A nanobody against a DUF4440 protein from Pseudoxanthomonas

The target is a DUF4440 domain-containing protein from the bacterium Pseudoxanthomonas.

Target sequence: MDSLLAELTALETELHHPGSPCTRERLERLLHPDFHEVGRSGVRYTRQGVIDFLATRTQVPNVVACDHRIDVMGPDLALLHFRSQELGGDGAPFHVALRASVWRRTDAGWQLSYHQGTPAAL

Starting nanobody: QVQLQESGGGLVQAGGSLRLSCAASGYSGGFYRMGWYRQAPGKEREFVAAIDYSGSTEYADSVKGRFTISRDNAKNTVYLQMNSLKPEDTAVYYCAADGYWRDDALYWGQGTQVTVSS

Here is the predicted structure of the unmutated complex.
Amino acid sequence: MDSLLAELTALETELHHPGSPCTRERLERLLHPDFHEVGRSGVRYTRQGVIDFLATRTQVPNVVACDHRIDVMGPDLALLHFRSQELGGDGAPFHVALRASVWRRTDAGWQLSYHQGTPAAL
Amino acid sequence: QVQLQESGGGLVQAGGSLRLSCAASGYSGGFYRMGWYRQAPGKEREFVAAIDYSGSTEYADSVKGRFTISRDNAKNTVYLQMNSLKPEDTAVYYCAADGYWRDDALYWGQGTQVTVSS
């Protein structure tokens, strides 16, 4: 369980929070064919749109993710919870969100199937 | 600091056309999703159209077939071609931009007035 938490946290961090530049091929492997997500604004994001955007991104945002925990719901299914925030020039957090990601294990490895962010209550 | 600047609004007769533009700056990663909202006096702001980085579009039912959204990713600019304008389209039109993950549809322009006379 602790090793799975570490593995999925690393994969989530590679994609987002803060993420890193990824090849299109890598993104296609990490994102499940049925992937979609909803941002903290309620906007829906498609798999192809996310791949096209992230594959061309040369910089990543100044985002910190913490408080990762998982619910293992089966041998091939886990729900990763965490908190994300941006840091201002003075180090003050803003855009704080609570997030949930559904990870599925397939023949291609662990793949992100769904993600949703929610603005954290102040 | 992200800035959105709308242009292309004005006064037009019913049945006419206008093309709105919105240039975005201050975000080096580009914007995942850009779009347009509008607000008529005394009404809530409403969704008009949006386009994501791959070119996939979404329209409010009230504008389908009459409005076309497009974007230029290299310029971080979104366009709204508005044809067959009706008096009901009269509103302040606001550009919106979402920098994916960081900025989930959080940036707004100051708005541009569109007035459609009968």

The site combines a helix bearing the target's Asp52 and Phe53, strands bearing Glu37, Tyr45 and Arg99, and neighbouring loops. The nanobody meets it with all three binding loops, CDR1 to CDR3, and is numbered sequentially. Every structure and outcome here comes from computer modelling, not measurement. Each round mutates the working design, initially the starting nanobody, and only a predicted improvement replaces it. Mutations always refer to the binder.

Round 1. In the Tyr107 to Asp variant, the binder's predicted hold on the target is weaker. This CDR3 tyrosine only grazes the target's His95, and the variant has no reliable pose. So slight a contact does not explain the loss.

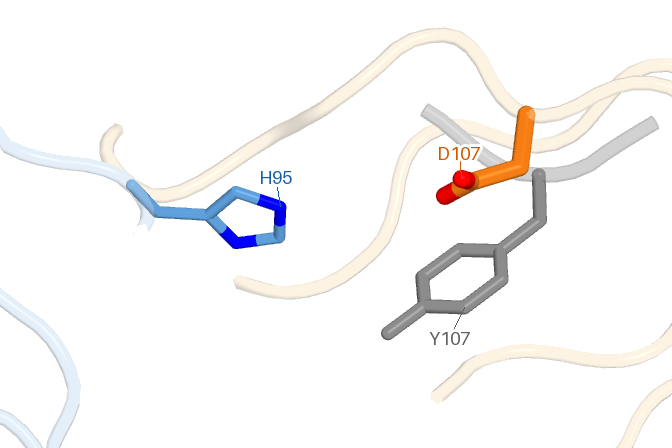
Tyr107 to Asp near the target's His95, with the old side chain gray, the new one orange and target residues blue. Throughout, dashed lines are the polar contacts of just the one model drawn; some don't hold up in repeat predictions, and the text doesn't count them.

Round 2. For Asp98 to Glu with Asp104 to Thr, the computed change in binding is a decrease. In CDR3, Asp98 hydrogen-bonds to the target's Tyr45, while Asp104 forms a salt bridge with its Arg99 and hydrogen-bonds to its Arg40 backbone. The new contacts are uncertain, but neutral threonine cannot make a salt bridge.

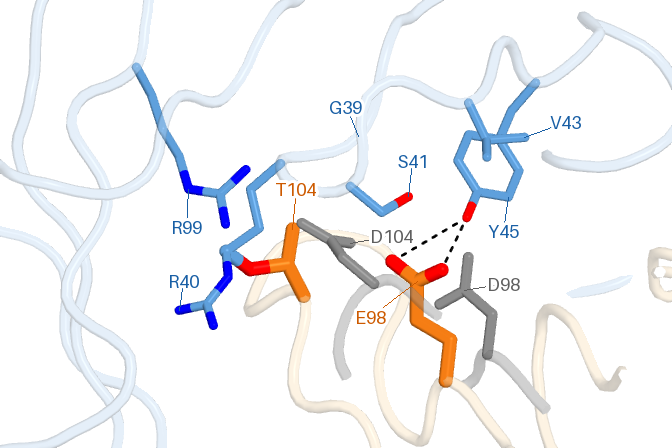
Asp98 to Glu and Asp104 to Thr, with the target's Arg40, Tyr45 and Arg99.

Round 3. If Tyr53 to Gln and Asp104 to Thr are introduced, the predicted verdict for binding is impairment. Tyr53, in CDR2, lies against Asp52, Phe53 and Thr56 of the target helix. The variant cannot be placed with confidence, and the loss of either that ring or Asp104's charge could be responsible.

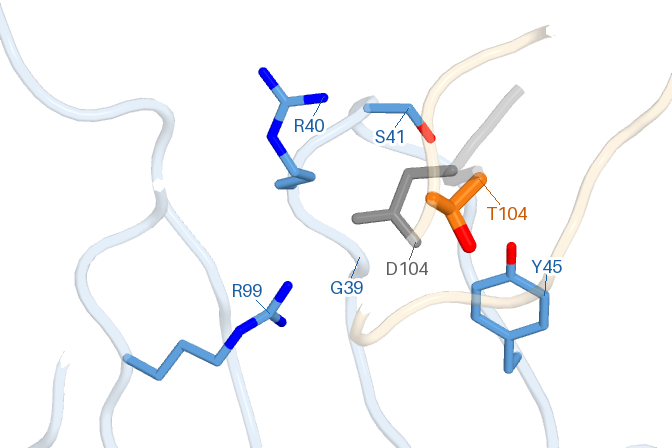
Asp104 to Thr beside the target's Gly39, Arg40, Ser41 and Arg99.

Round 4. Should the binder carry Asp98 to Ile and Tyr100 to Phe, its affinity is expected to fall. Tyr100, in CDR3, nestles against the target's Tyr45, Val50, Phe53 and Leu54 and hydrogen-bonds to its His16 and Glu37. No dependable pose emerges, but both mutations remove hydrogen-bonding groups, which may be the cost.

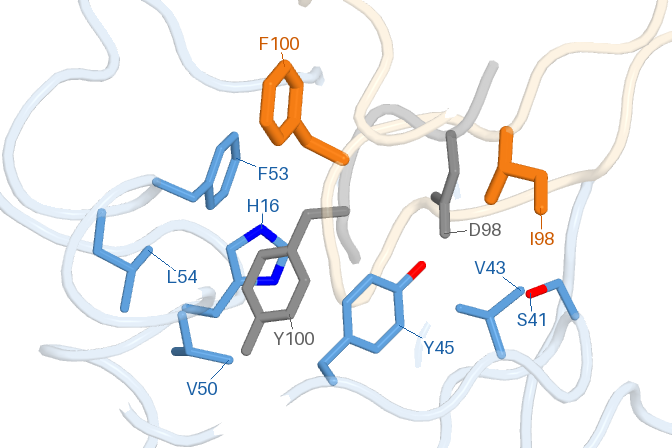
Asp98 to Ile and Tyr100 to Phe among the target's His16, Tyr45 and Phe53.

Round 5. Think of Ser28 to Leu with Tyr100 to Gln as roughly neutral for predicted binding. Leu28, in CDR1, gives up serine's hydrogen bond to the target's Gln59, and Gln100 only brushes the target's Phe53, Arg57 and Pro61. New hydrogen bonds, from the binder's Asp98 and Arg102 to the target's Ser41 and His16 respectively, may compensate. The pair is not retained.

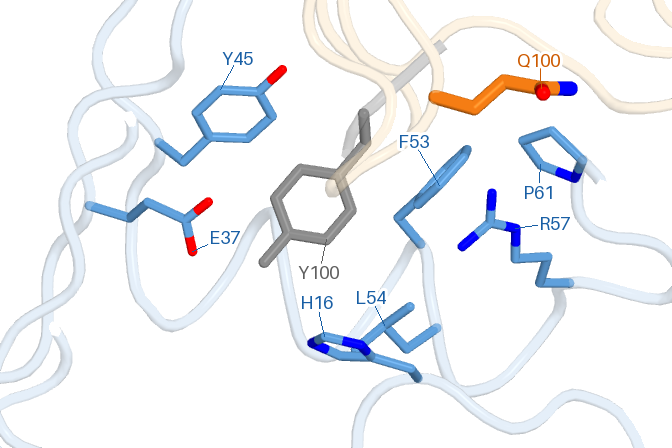
Tyr100 to Gln with the target's His16, Glu37, Phe53 and Arg57.

Round 6. In the Asp98 to Glu variant, the modelled grip on the target is weaker, and no clear pose is found. The charge is the same and the side chain just one methylene longer. This suggests that the contact with the target's Tyr45 depends on reach as well as chemistry.

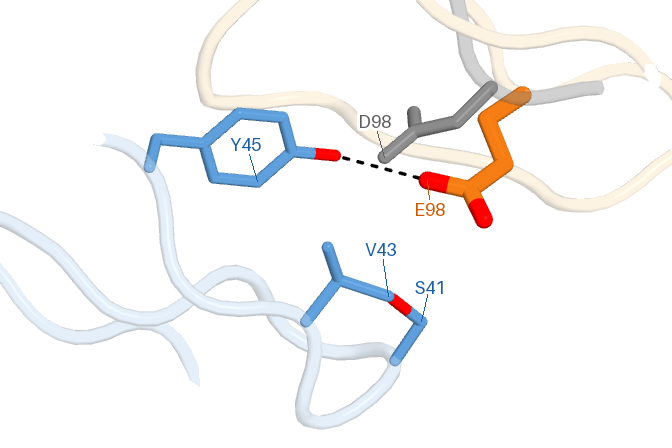
Asp98 to Glu near the target's Ser41, Val43 and Tyr45.

Round 7. For Tyr53 to Trp with Leu106 to Asp, predicted binding decreases. Tryptophan puts a bulkier ring where tyrosine meets the target helix, while Leu106, in CDR3, has no consistent target contact to lose. With the pose unresolved, crowding and the added negative charge are both possible causes.

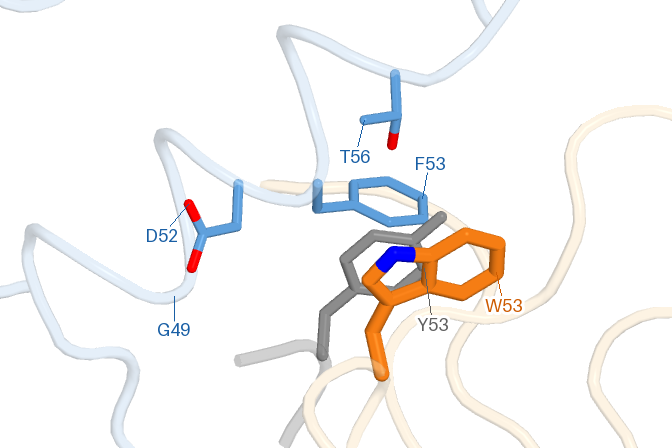
Tyr53 to Trp against the target's Gly49, Asp52, Phe53 and Thr56.

Round 8. If Gly29 to Val, Tyr100 to Thr and Arg102 to Lys are introduced, the computed verdict is severe impairment. Gly29, in CDR1, skims the target's Phe53, and Arg102, in CDR3, rests on its Pro61. The variant has no trustworthy pose. Valine may restrict CDR1, and threonine cannot fill tyrosine's space, but the effects cannot be separated.

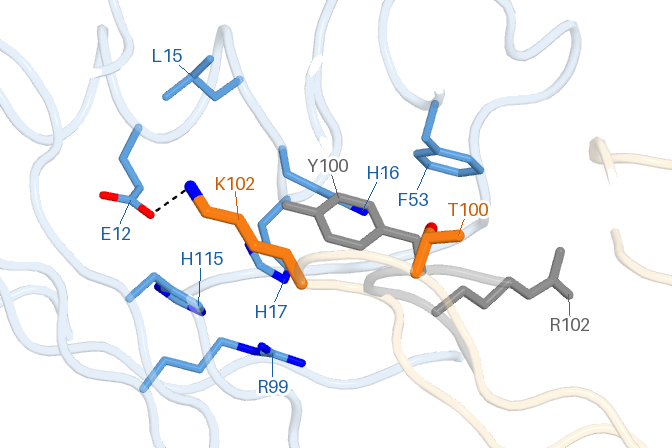
Tyr100 to Thr and Arg102 to Lys, with the target's His16, His17 and Phe53.

Round 9. Should the binder carry Tyr100 to Trp, Trp101 to Leu and Leu106 to Trp, its predicted affinity will drop. Trp101 hydrogen-bonds to the target's His16 and lies against its His17, Phe82, Arg99 and His115. Leucine offers this largely polar patch no hydrogen-bonding group, though with three mutations and an uncertain pose the cause stays open.

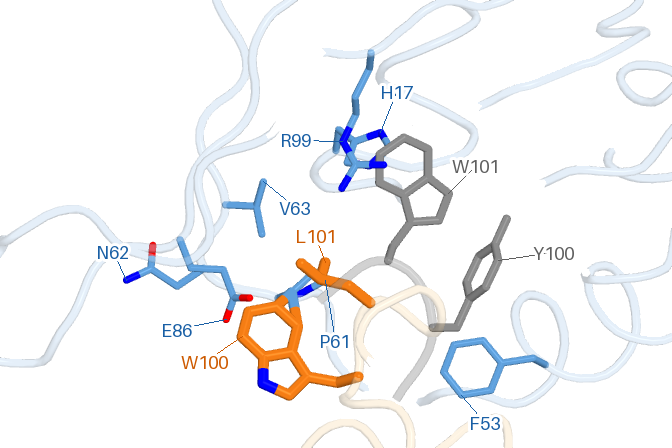
Tyr100 to Trp and Trp101 to Leu near the target's His17, Phe53 and Arg99.

Round 10. Think of Ser54 to Pro, Asp98 to Leu and Tyr100 to His as a downgrade to predicted binding. Proline constrains CDR2 where serine touches the target's Asp52, leucine cannot keep aspartate's hydrogen bond to its Tyr45, and histidine shortens the aromatic side chain. Any of these could contribute, and the new contacts cannot be read reliably.

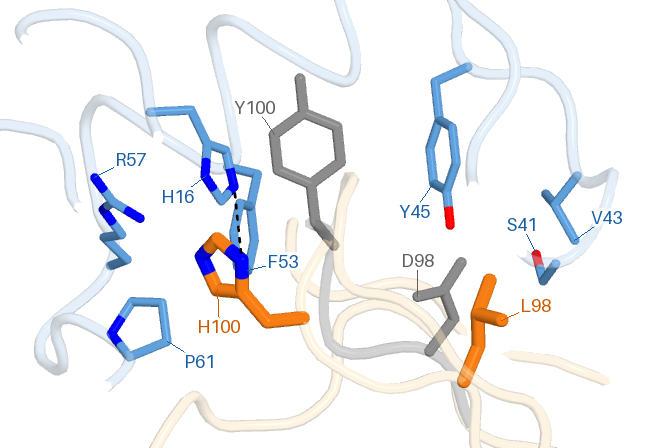
Asp98 to Leu and Tyr100 to His, with the target's His16, Tyr45 and Phe53.

Round 11. In the variant with Tyr53 to Phe, Trp101 to Asn and Ala105 to Ser, the predicted hold is stronger. The binder's Phe53 keeps the helix packing without tyrosine's hydrogen bond to the target's Thr56, and Asn101 retains only a contact with the target's His16. Ser105 in CDR3 and the unchanged Ser54 gain hydrogen bonds to the target's Arg40 and Asp52, respectively. Small polar groups may suit these partners, although no mutation can be credited alone. All three enter the working design.

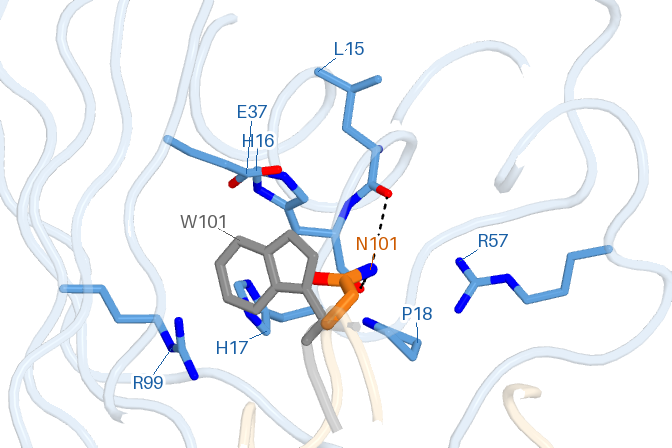
Trp101 to Asn among the target's His16, His17, Glu37 and Arg99.

Round 12. For Gly29 to Leu, Gly30 to Ser and Phe53 to Tyr, the computed change in binding is a large decrease. Both CDR1 glycines lie lightly against the target's Phe53, and the variant finds no convincing pose. Tyrosine merely restores the starting residue, so suspicion falls on the glycines, whose small size and flexibility may let the loop fit.

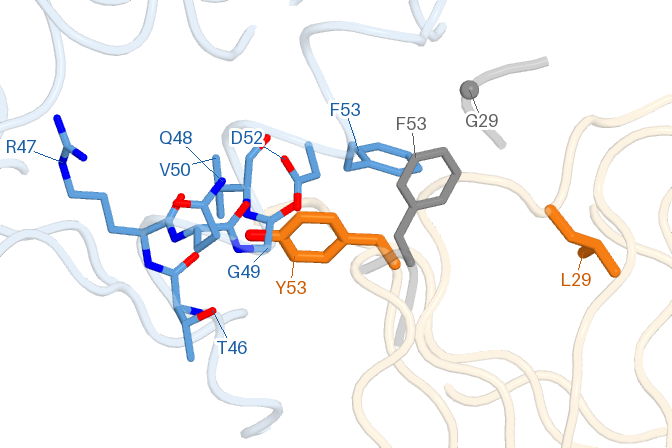
Phe53 to Tyr and Gly29 to Leu, laid onto the earlier design's pose, with the target's Gly49, Asp52 and Phe53.

Round 13. If Arg102 to Gly and Asp103 to Ser are introduced, the predicted verdict is a large improvement. Arg102's packing on the target's Pro61 and Val63 gives way to a hydrogen bond from the glycine backbone to the target's His17. Ser103 loses a backbone hydrogen bond to the target's Arg40 but removes a negative charge beside its Glu86. The binder's Tyr27 and Ser28 gain packing, and its Asp98 now bonds to the target's Ser41. Less repulsion and a more pliable CDR3 plausibly combine, and both mutations are carried forward.

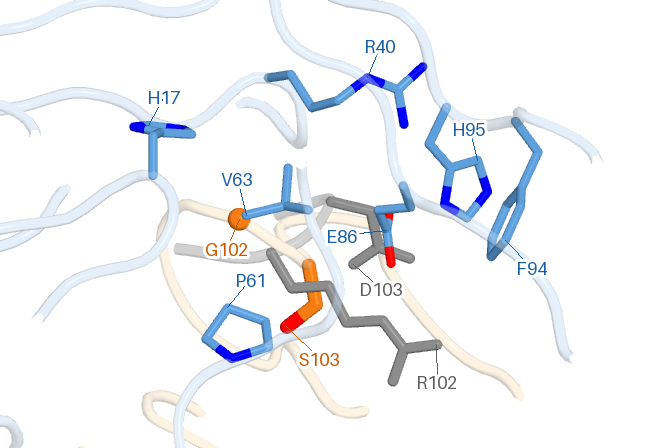
Arg102 to Gly and Asp103 to Ser near the target's His17, Pro61 and Glu86.

Round 14. Should the binder carry Arg33 to Trp, its affinity is predicted to rise. This CDR1 position rests on the target's Val43 both before and after. A broad, uncharged ring probably covers that hydrophobic side chain better than arginine does. Trp33 joins the working design.

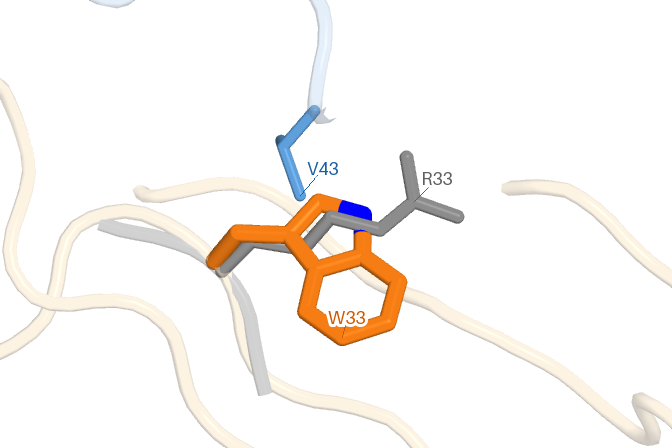
Arg33 to Trp beside the target's Val43.

Round 15. Think of Ser28 to Thr with Tyr107 to Arg as about neutral for modelled binding. Threonine preserves serine's hydrogen bond and packing with the target's Gln59. Arg107 trades contact with the target's His95 for a salt bridge to its Glu86, a nearby charge that may also explain the result with aspartate in round 1. Neither mutation is kept.

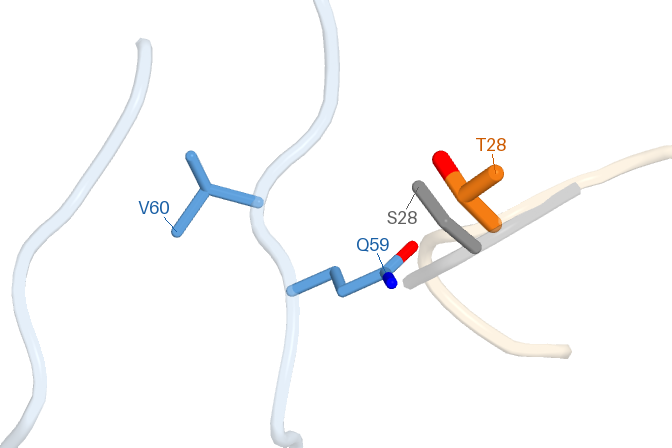
Ser28 to Thr with the target's Gln59 and Val60.

Round 16. In the variant with Gly29 to Gln, Gly30 to Ile and Tyr100 to Ile, the predicted hold is far weaker. Gln29 makes only glancing contacts, while Ile30 presses on the target's Phe53. Ile100 keeps some hydrophobic packing but loses the target's Glu37 and Leu54. The binder's Tyr32 also loses its contact with the target's Val50 and its bond to the Thr46 backbone, suggesting a displaced CDR1. New hydrogen bonds from CDR3 do not make up the difference.

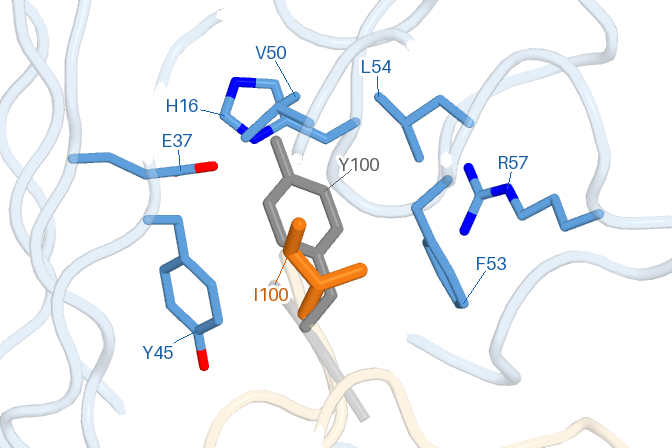
Tyr100 to Ile among the target's Glu37, Tyr45, Val50, Phe53 and Leu54.

Round 17. For Asp98 to Trp, computed binding decreases. Tryptophan still touches the target's Val43 but forfeits the hydrogen bonds to its Ser41 and Tyr45. Despite new bonds elsewhere, the binder's Asn101 loses its packing on the target's His16 and His17. Like glutamate, tryptophan appears too large for this position.

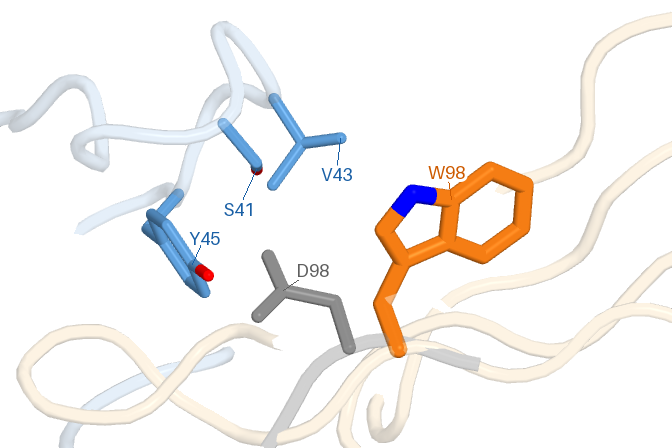
Asp98 to Trp with the target's Ser41, Val43 and Tyr45.

Round 18. If Tyr32 to Trp and Asp104 to Arg are introduced, the predicted verdict is severe impairment. Trp32 stays against the target's Tyr45, Gly49 and Phe53 but loses its Val50 and the bond to its Thr46 backbone. Arg104 replaces the salt bridge to the target's Arg99 with a presumably repulsive charge and makes only faint contact. CDR2 also loses contacts with the helix. Either mutation could drive the decline.

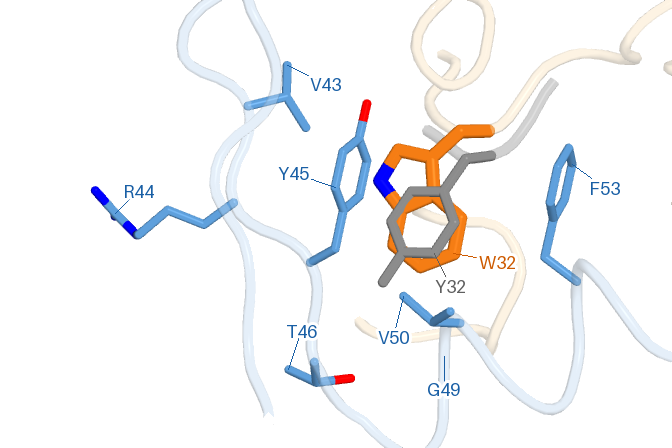
Tyr32 to Trp near the target's Tyr45, Thr46, Val50 and Phe53.

The best design is that of round 14, with a confidently modelled interface and predicted binding far above the start. It carries Arg33 to Trp, Tyr53 to Phe, Trp101 to Asn, Arg102 to Gly, Asp103 to Ser and Ala105 to Ser.

Final nanobody: QVQLQESGGGLVQAGGSLRLSCAASGYSGGFYWMGWYRQAPGKEREFVAAIDFSGSTEYADSVKGRFTISRDNAKNTVYLQMNSLKPEDTAVYYCAADGYNGSDSLYWGQGTQVTVSS

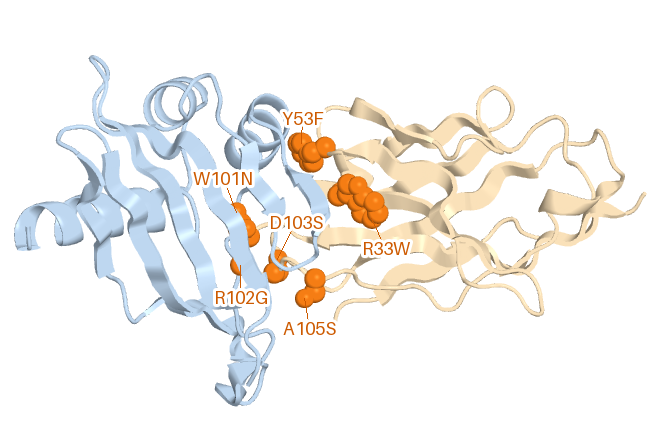
The final complex, with the target pale blue, the binder pale orange and side chains that differ from the start as orange spheres.

The predictions favor aromatic cover for this target's hydrophobic surface. The binder's Tyr32 and Tyr100 share the patch formed by the target's Tyr45, Val50 and Phe53, while the binder's Phe53 lies along the helix and its Trp33 covers the target's Val43. Tyr100 may be replaceable, since one glutamine variant is predicted to break even.

At the polar contacts, the predictions favor short side chains. The binder's Asp98 bonds to the target's Ser41 and Tyr45, its Asp104 pairs with Arg99, and its Asn101 bonds to Glu37 and Arg99. Glycine at binder position 102 with serine at 103 suits the stretch from the target's His17 to Glu86.

The predictions argue against longer side chains at binder position 98 and negative charge near the target's Glu86. They also disfavor replacing the binder's Gly29, Gly30 or Asp104, although that evidence comes only from combined mutations.